Engineer: The target is an ATPase from Bacillus sp. FJAT-27225, with this sequence: MPESAPEFTITRTLNARRELVWRAWTEEKELADWLPSTPMESISFDVREGGRYRYTMVNNETGEEYPTGGVFLDVVPFERLVFTWGYPDAPIEDSPVVTLTLTALGDRTEMIFNLRGFAGHPGDRYVYDGWSDALDKIVKKYT

The starting minibinder is: MESEEIFDAVFDIIPEFPDEVKRELKNPKGEKKLYRRVKKRLKKRGVDISDDKEFSRWLWNALFGHQFNKNQKAARQ

In silico complex, binder last:
Amino acid sequence: MPESAPEFTITRTLNARRELVWRAWTEEKELADWLPSTPMESISFDVREGGRYRYTMVNNETGEEYPTGGVFLDVVPFERLVFTWGYPDAPIEDSPVVTLTLTALGDRTEMIFNLRGFAGHPGDRYVYDGWSDALDKIVKKYT
Amino acid sequence: MESEEIFDAVFDIIPEFPDEVKRELKNPKGEKKLYRRVKKRLKKRGVDISDDKEFSRWLWNALFGHQFNKNQKAARQ
């Protein structure tokens, strides 16, 4: 993405240690619990630098499928996960980039989600609100 | 015009082309055709994006964002 690309950040605190939060983002069974309308069998995550991932969101009313995926750019266990996000076959250089940062707060975790490549704000009913809802599902798991 | 305003303009017109958008994404030659149609529609609305690289990037991201939003609307009920 160019240096001037739009971006937004969402921060959440979770009542879980970083190791549990990390599993929510890296284990397919955990991903299935919070990825929106995503069948378990569609999830394939190769969580390593240069690894590819894919999942398919399905519209509950129409059955329409929305394949999603990208490439992991940086993987620092329990601390940082950086990956492209969009169409599975999209060019890496032009793809939006998620940077996920986990910081220990004792037995809790501060999770910082940054998406570069989309403009967004609370209440936009677009990509920001979609990710906010998804992240809240992760938070609720450890309430 | 700021990058956020350009993105918003591109994003807002995508619903006018839902079926065309899906078909053109699967066809490499169709991407160029889609770009021309979207640019024409934006220009009628007073938005003229002259940088082709910037336009292509915004179009790709907006197309994906709309598909993501369709799925998320069902979840926000």

Analyst: All structures and outcomes here are computed predictions, and no affinity is measured.

Engineer: The first variant makes R57I and Q67L in the binder's fourth helix. What do the old residues touch?

Analyst: That is unknown, because the starting design has no reliable placement on the target. The prediction stays level and the variant remains unplaced, so the parent sequence is unchanged.

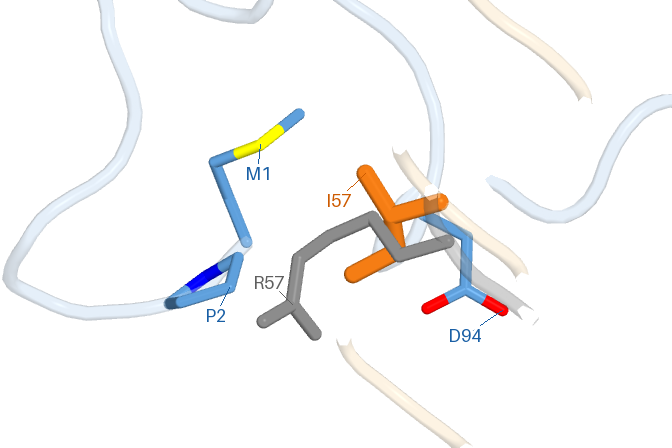
R57I near target M1, P2 and D94, with the old side chain gray, the new one orange and target residues blue. The close-ups each come from a single predicted structure, whose polar contacts are dashed; some don't hold up in repeat predictions, and the text doesn't count them.

Engineer: What about R57M with N71F?

Analyst: Again there are no dependable starting contacts. This variant comes out far ahead in the prediction and becomes the parent sequence. Binder M57 rests against target M1, P2 and D94, while binder F71 meets target P36, S37, M57 and Y66. Two polar side chains become hydrophobic, probably providing anchors, though their shares can't be separated.

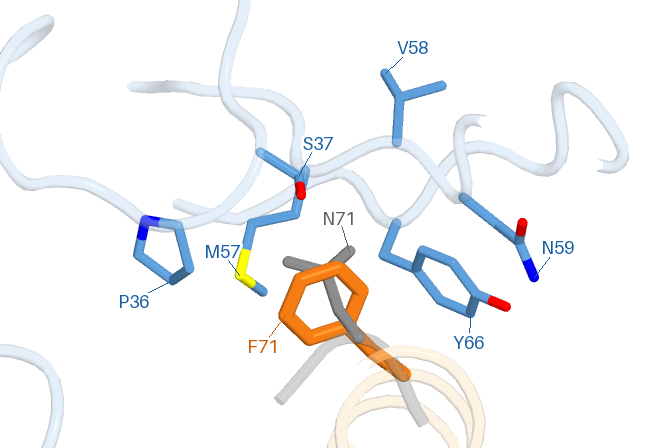
N71F with target P36, S37, M57 and Y66.

Engineer: And G65D with N69Y?

Analyst: Both old residues touch target Y126, G65 through a backbone hydrogen bond and N69 by packing. The variant falls far behind, losing any trustworthy placement. Glycine may permit a close approach that aspartate blocks, but the bulky tyrosine could also be responsible.

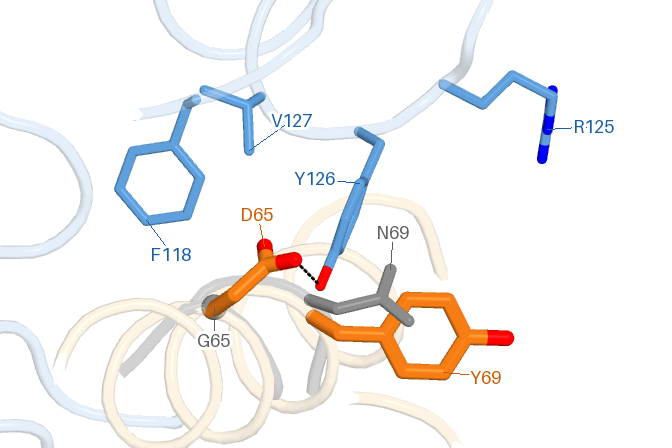
G65D and N69Y with target F118, R125, Y126 and V127.

Engineer: How do E4I and N69M fare?

Analyst: E4, in the first helix, lies against target A119, and N69 against target Y126. The result is a draw, and the parent sequence stays. Both replacements keep those partners, although binder W60 loses target D94. Extra hydrophobicity seems to add little here.

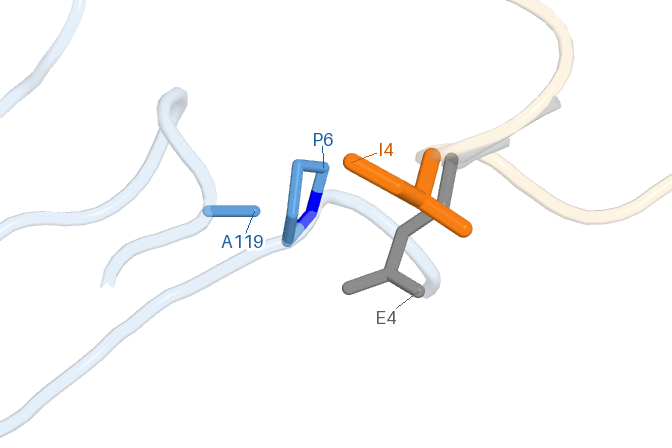
E4I with target P6 and A119.

Engineer: What happens with F64S and Q67N?

Analyst: F64 nestles among target T68, W85, G86, Y87 and F118. Q67 contacts target Y66 and Y87 and hydrogen-bonds to the backbone of target P67. The prediction puts this variant far behind, with no credible placement. Serine probably leaves an aromatic pocket empty, though shortening Q67 may contribute.

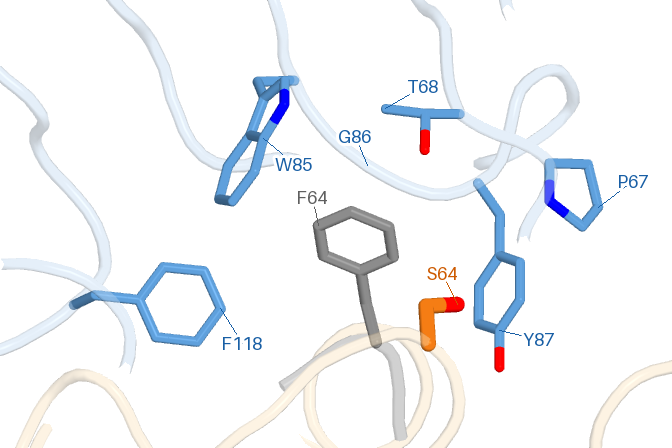
F64S laid onto the earlier design's pose, with target T68, W85, G86, Y87 and F118.

Engineer: Suppose the substitutions are F71Y and R76F.

Analyst: F71 occupies the patch around target P36 and Y66, and R76 forms a salt bridge with target D133. The pair trails by a wide margin, and its placement becomes uncertain. Tyrosine's hydroxyl may fit the patch poorly, or phenylalanine may be unsuitable at 76.

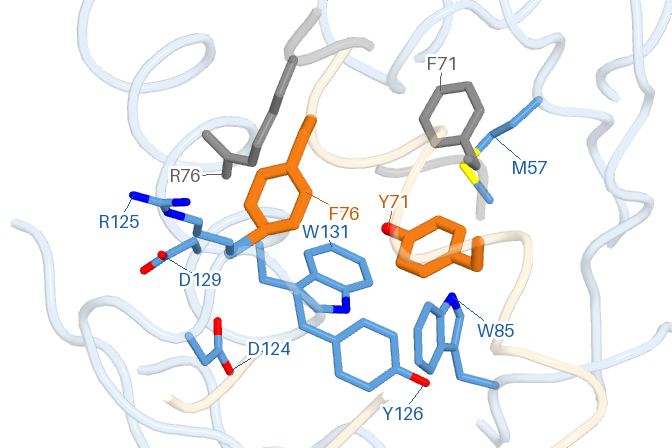
F71Y and R76F with target M57, W85, R125, Y126 and W131.

Engineer: And K70R with R76Q?

Analyst: K70 lies along target E64 and Y66, pairing with the charge of E64, while R76 pairs with target D133. The prediction hardly moves, so neither is kept. R70 preserves its salt bridge, whereas Q76 only grazes target R125. The D133 bridge therefore looks dispensable.

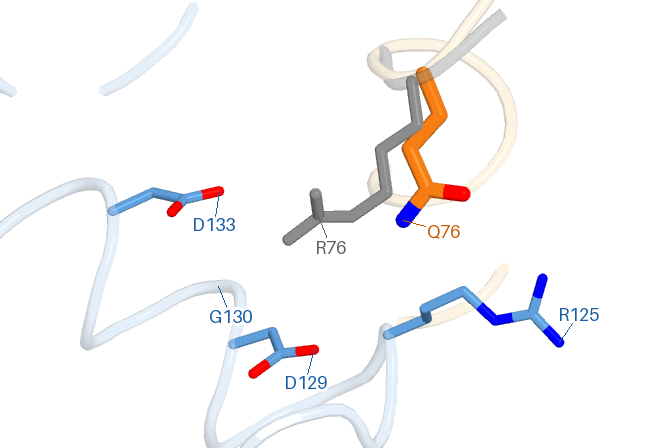
R76Q with target R125, D129, G130 and D133.

Engineer: Where do G65N and F71W land?

Analyst: They replace the glycine bonded to target Y126 and the ring on the target's P36 patch. The variant lands far behind and cannot be placed reliably. Both substitutions add bulk, so crowding at either site is plausible.

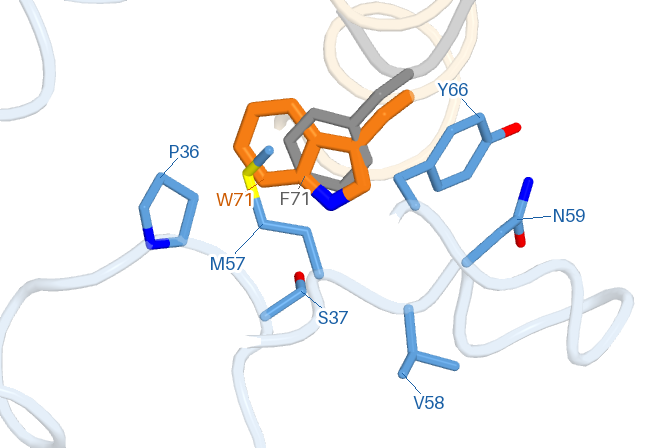
F71W with target P36, S37, M57 and Y66.

Engineer: What about M57N and F71V?

Analyst: Binder M57 covers target M1, P2 and D94, and F71 covers target P36, S37, M57 and Y66. This one comes out behind. N57 hydrogen-bonds to target D94 but gives up M1 and P2, and V71 retains only target M57 and Y66. New contacts elsewhere apparently don't replace the lost hydrophobic coverage.

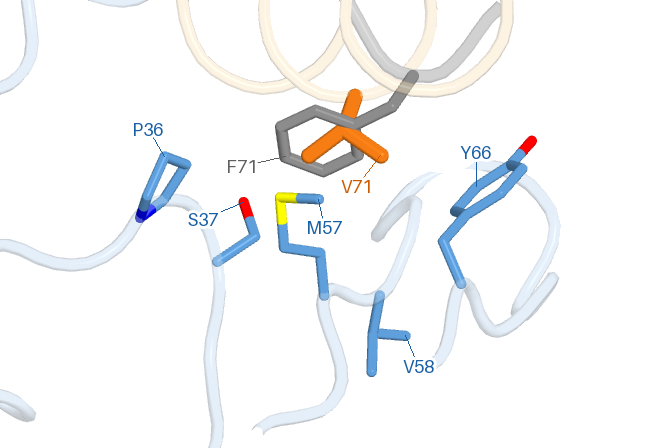
F71V with target P36, S37, M57 and Y66.

Engineer: How about S56A with Q67L?

Analyst: S56 hydrogen-bonds to target D94, and Q67 to the target's P67 backbone. The variant ties with the parent sequence, which stays. A56 has no consistent partner, L67 still lies against target Y66 and Y87, and binder G65 loses its bond to target Y126. None of these hydrogen bonds appears essential.

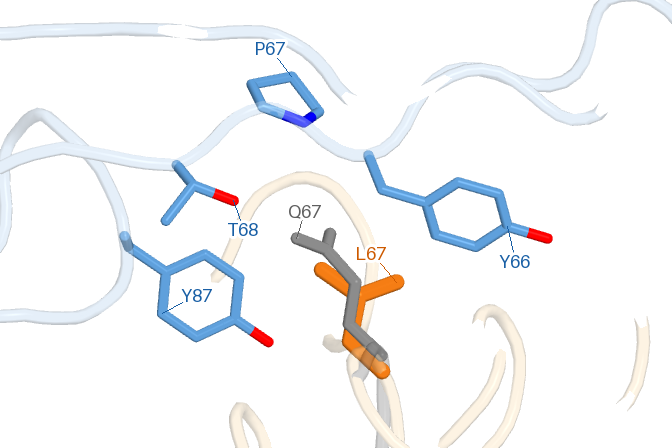
Q67L with target Y66, P67, T68 and Y87.

Engineer: Now take E4D and F64L.

Analyst: E4 touches target A119, and F64 fills the pocket around target W85. The prediction places the pair behind. D4 loses its contact, and L64 keeps target W85, G86 and F118 but misses T68 and Y87. Leucine may underfill the pocket, although the aspartate's effect isn't separated.

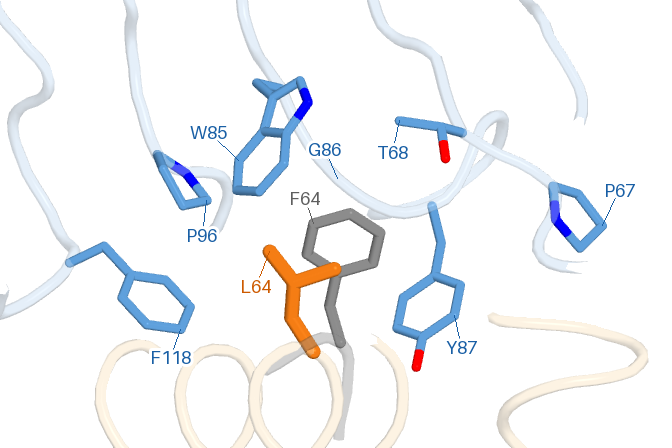
F64L with target T68, W85, G86, Y87 and F118.

Engineer: What do Q67F and Q72M do?

Analyst: Q67 sits by target Y66, P67 and Y87, while Q72 only brushes target R125, Y126, D129 and G130. The variant comes out ahead, and both substitutions join the parent sequence. F67 lies against target Y66, M72 reaches target P36 and G130, and binder W58 gains target M1 and P2. Added nonpolar packing is a likely reason, but neither substitution is tested alone.

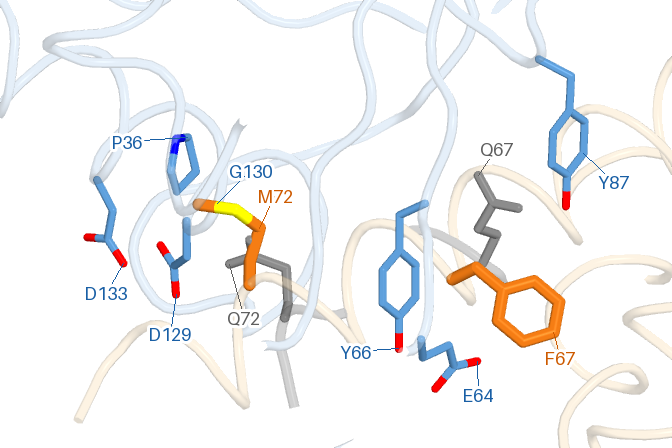
Q67F and Q72M with target P36, Y66, Y87 and G130.

Engineer: And L25Y with N61R?

Analyst: L25, in the second helix, leans on target Y87. N61 touches target P96 and hydrogen-bonds to the target's D94 backbone. This pair drops far behind. Y25 only skims target Y66 and Y87, while R61 keeps the hydrogen bond but trades P96 for target M1, which binder M57 and W58 lose. Either larger side chain might disturb the fit.

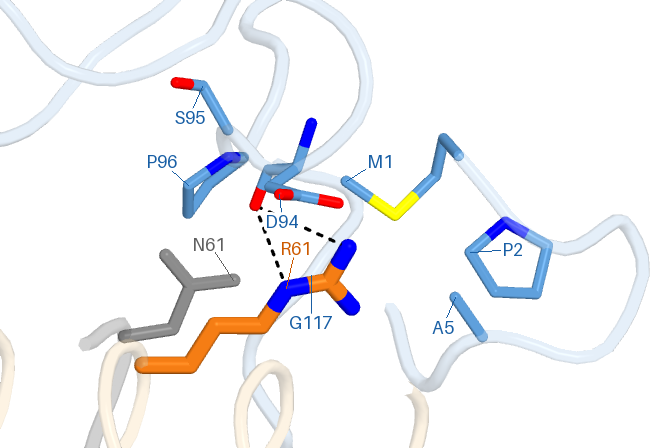
N61R with target M1, D94, P96 and G117.

Engineer: What is predicted for A75Y and R76F?

Analyst: A75 has no regular partner, and R76 has its salt bridge to target D133. The variant finishes behind. Yet Y75 touches target P36 and hydrogen-bonds to target D133 and K137, and F76 spreads over target R125, D129, G130 and D133. These contacts don't explain the decline, though phenylalanine may suit such charged surroundings poorly.

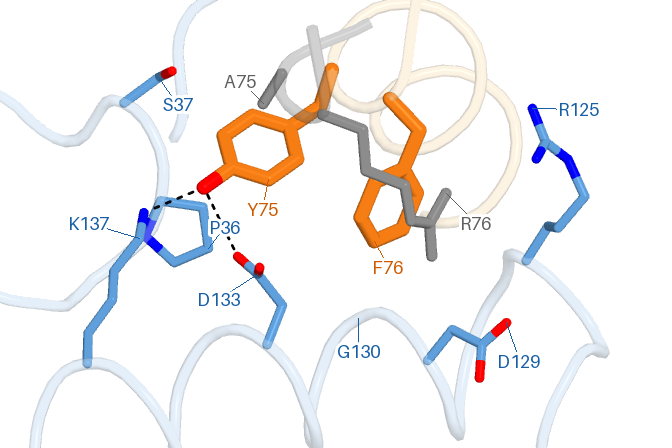
A75Y and R76F with target P36, R125, D129, D133 and K137.

Engineer: How does F64Q with G65S compare?

Analyst: F64 contacts target T68, W85, G86 and Y87, and G65 now lightly touches target F118, Y126 and V127. The variant is far behind, and the binder shifts. Q64 touches target G86 and hydrogen-bonds to the Y87 backbone but loses W85, while S65 makes only glancing contacts. A polar bond seems a poor exchange for the buried ring, and serine may add crowding.

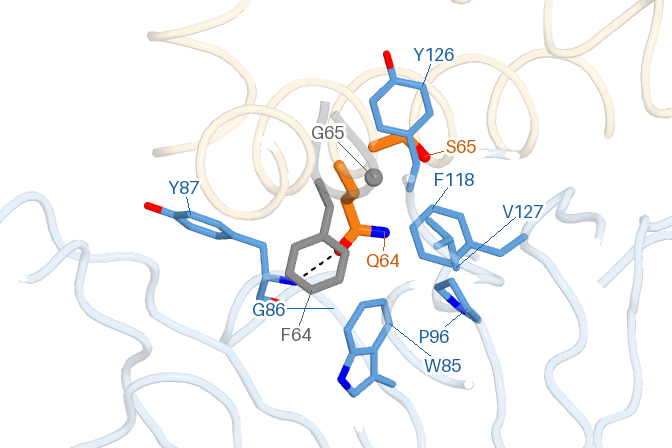
F64Q and G65S with target W85, G86, Y87, F118 and Y126.

Engineer: What if L25Y is combined with R76F?

Analyst: The old partners are target Y87 for L25 and target D133 for R76. The prediction leaves this combination far behind. Y25 makes a backbone hydrogen bond to Y87, and F76 rests on target R125. Since glutamine is tolerated at 76, the missing salt bridge alone is an unlikely cause.

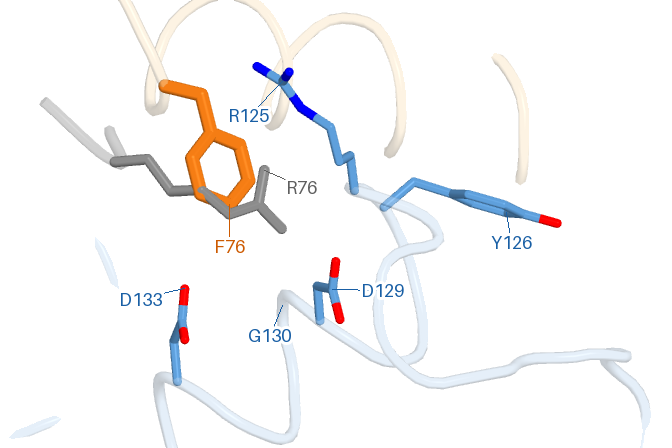
R76F with target R125, D129, G130 and D133.

Engineer: And E24L alongside L25Y?

Analyst: E24 has no lasting target contact, and L25 touches target Y87. This variant also ends up far behind. L24 stays clear of the target and Y25 still meets Y87, so local contacts explain little. Tyrosine at 25 is common to these large setbacks, perhaps because it disturbs the binder's own packing.

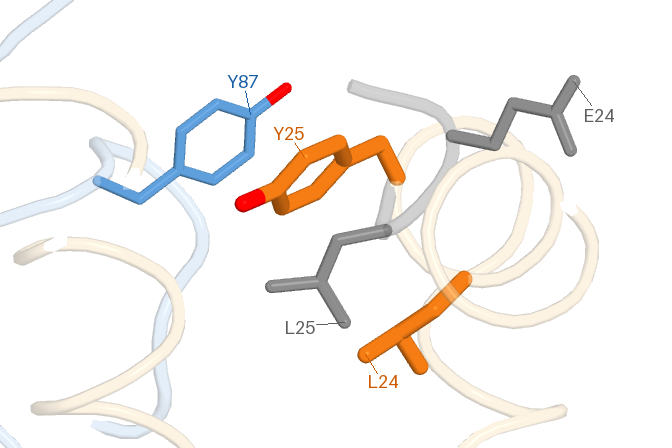
E24L and L25Y with target Y87.

Engineer: What about F64L with F71H?

Analyst: F64 sits in the target's W85 pocket, and F71 spans target P36, S37, M57, V58 and Y66. Together the substitutions put the design far behind. L64 holds only target W85 and G86, while H71 touches target M57, N59 and Y66 but leaves P36 and S37. Both sites probably suffer from reduced hydrophobic coverage.

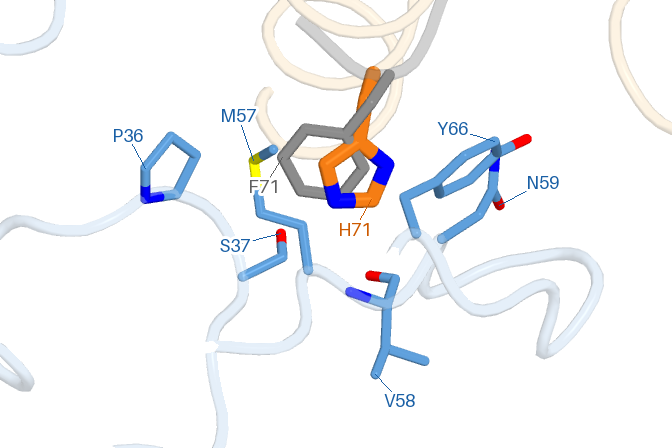
F71H with target P36, S37, M57, N59 and Y66.

Engineer: How do E24L and N69D turn out?

Analyst: E24 makes no regular contact, while N69 touches target Y126 and hydrogen-bonds to the target's R125 backbone. The variant comes out ahead and becomes the parent sequence. L24 still has no partner, and D69 keeps Y126. The binder shifts, with S56 and M57 gaining hydrogen bonds to target D94 and W60 reaching target P91. That repositioning may help, but the contacts don't reveal which substitution drives it.

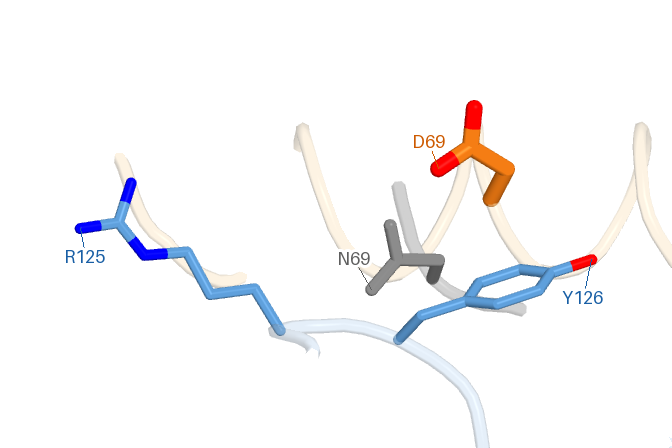
N69D with target R125 and Y126.

Engineer: Which design is best overall?

Analyst: That last variant, carrying E24L, R57M, Q67F, N69D, N71F and Q72M. It is far ahead of the start, with a confidently predicted interface: MESEEIFDAVFDIIPEFPDEVKRLLKNPKGEKKLYRRVKKRLKKRGVDISDDKEFSMWLWNALFGHFFDKFMKAARQ

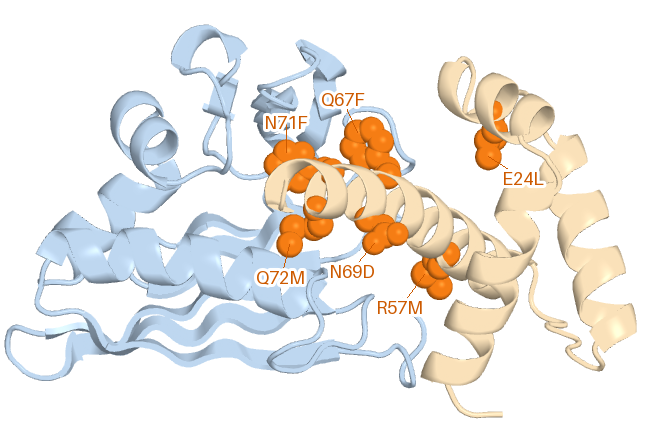
The final complex, with the target pale blue, the binder pale orange and side chains differing from the start as orange spheres.

Engineer: So what does this target want from a binder?

Analyst: The predictions favor a fourth helix with a broad hydrophobic face. Phenylalanine is preferred at 64, among target W85, Y87 and F118, and at 71, against target P36, M57 and Y66. Methionines at 57 and 72 and phenylalanine at 67 extend that face. Binder W60 and F68 also pack broadly, though neither is varied.

They favor keeping glycine at 65 beside target Y126, leucine at 25 against target Y87, and possibly asparagine at 61. Aspartate suits 69, at least alongside L24, while positions 4, 56 and 70 tolerate some change.

The changes to avoid are smaller or polar residues at 64, departures from phenylalanine at 71, any side chain at 65, tyrosine at 25 and phenylalanine at 76. Every variant makes two substitutions, so these preferences are inferred from recurring patterns. Overall, the predictions favor well-fitted nonpolar packing over extra bulk or any single hydrogen bond.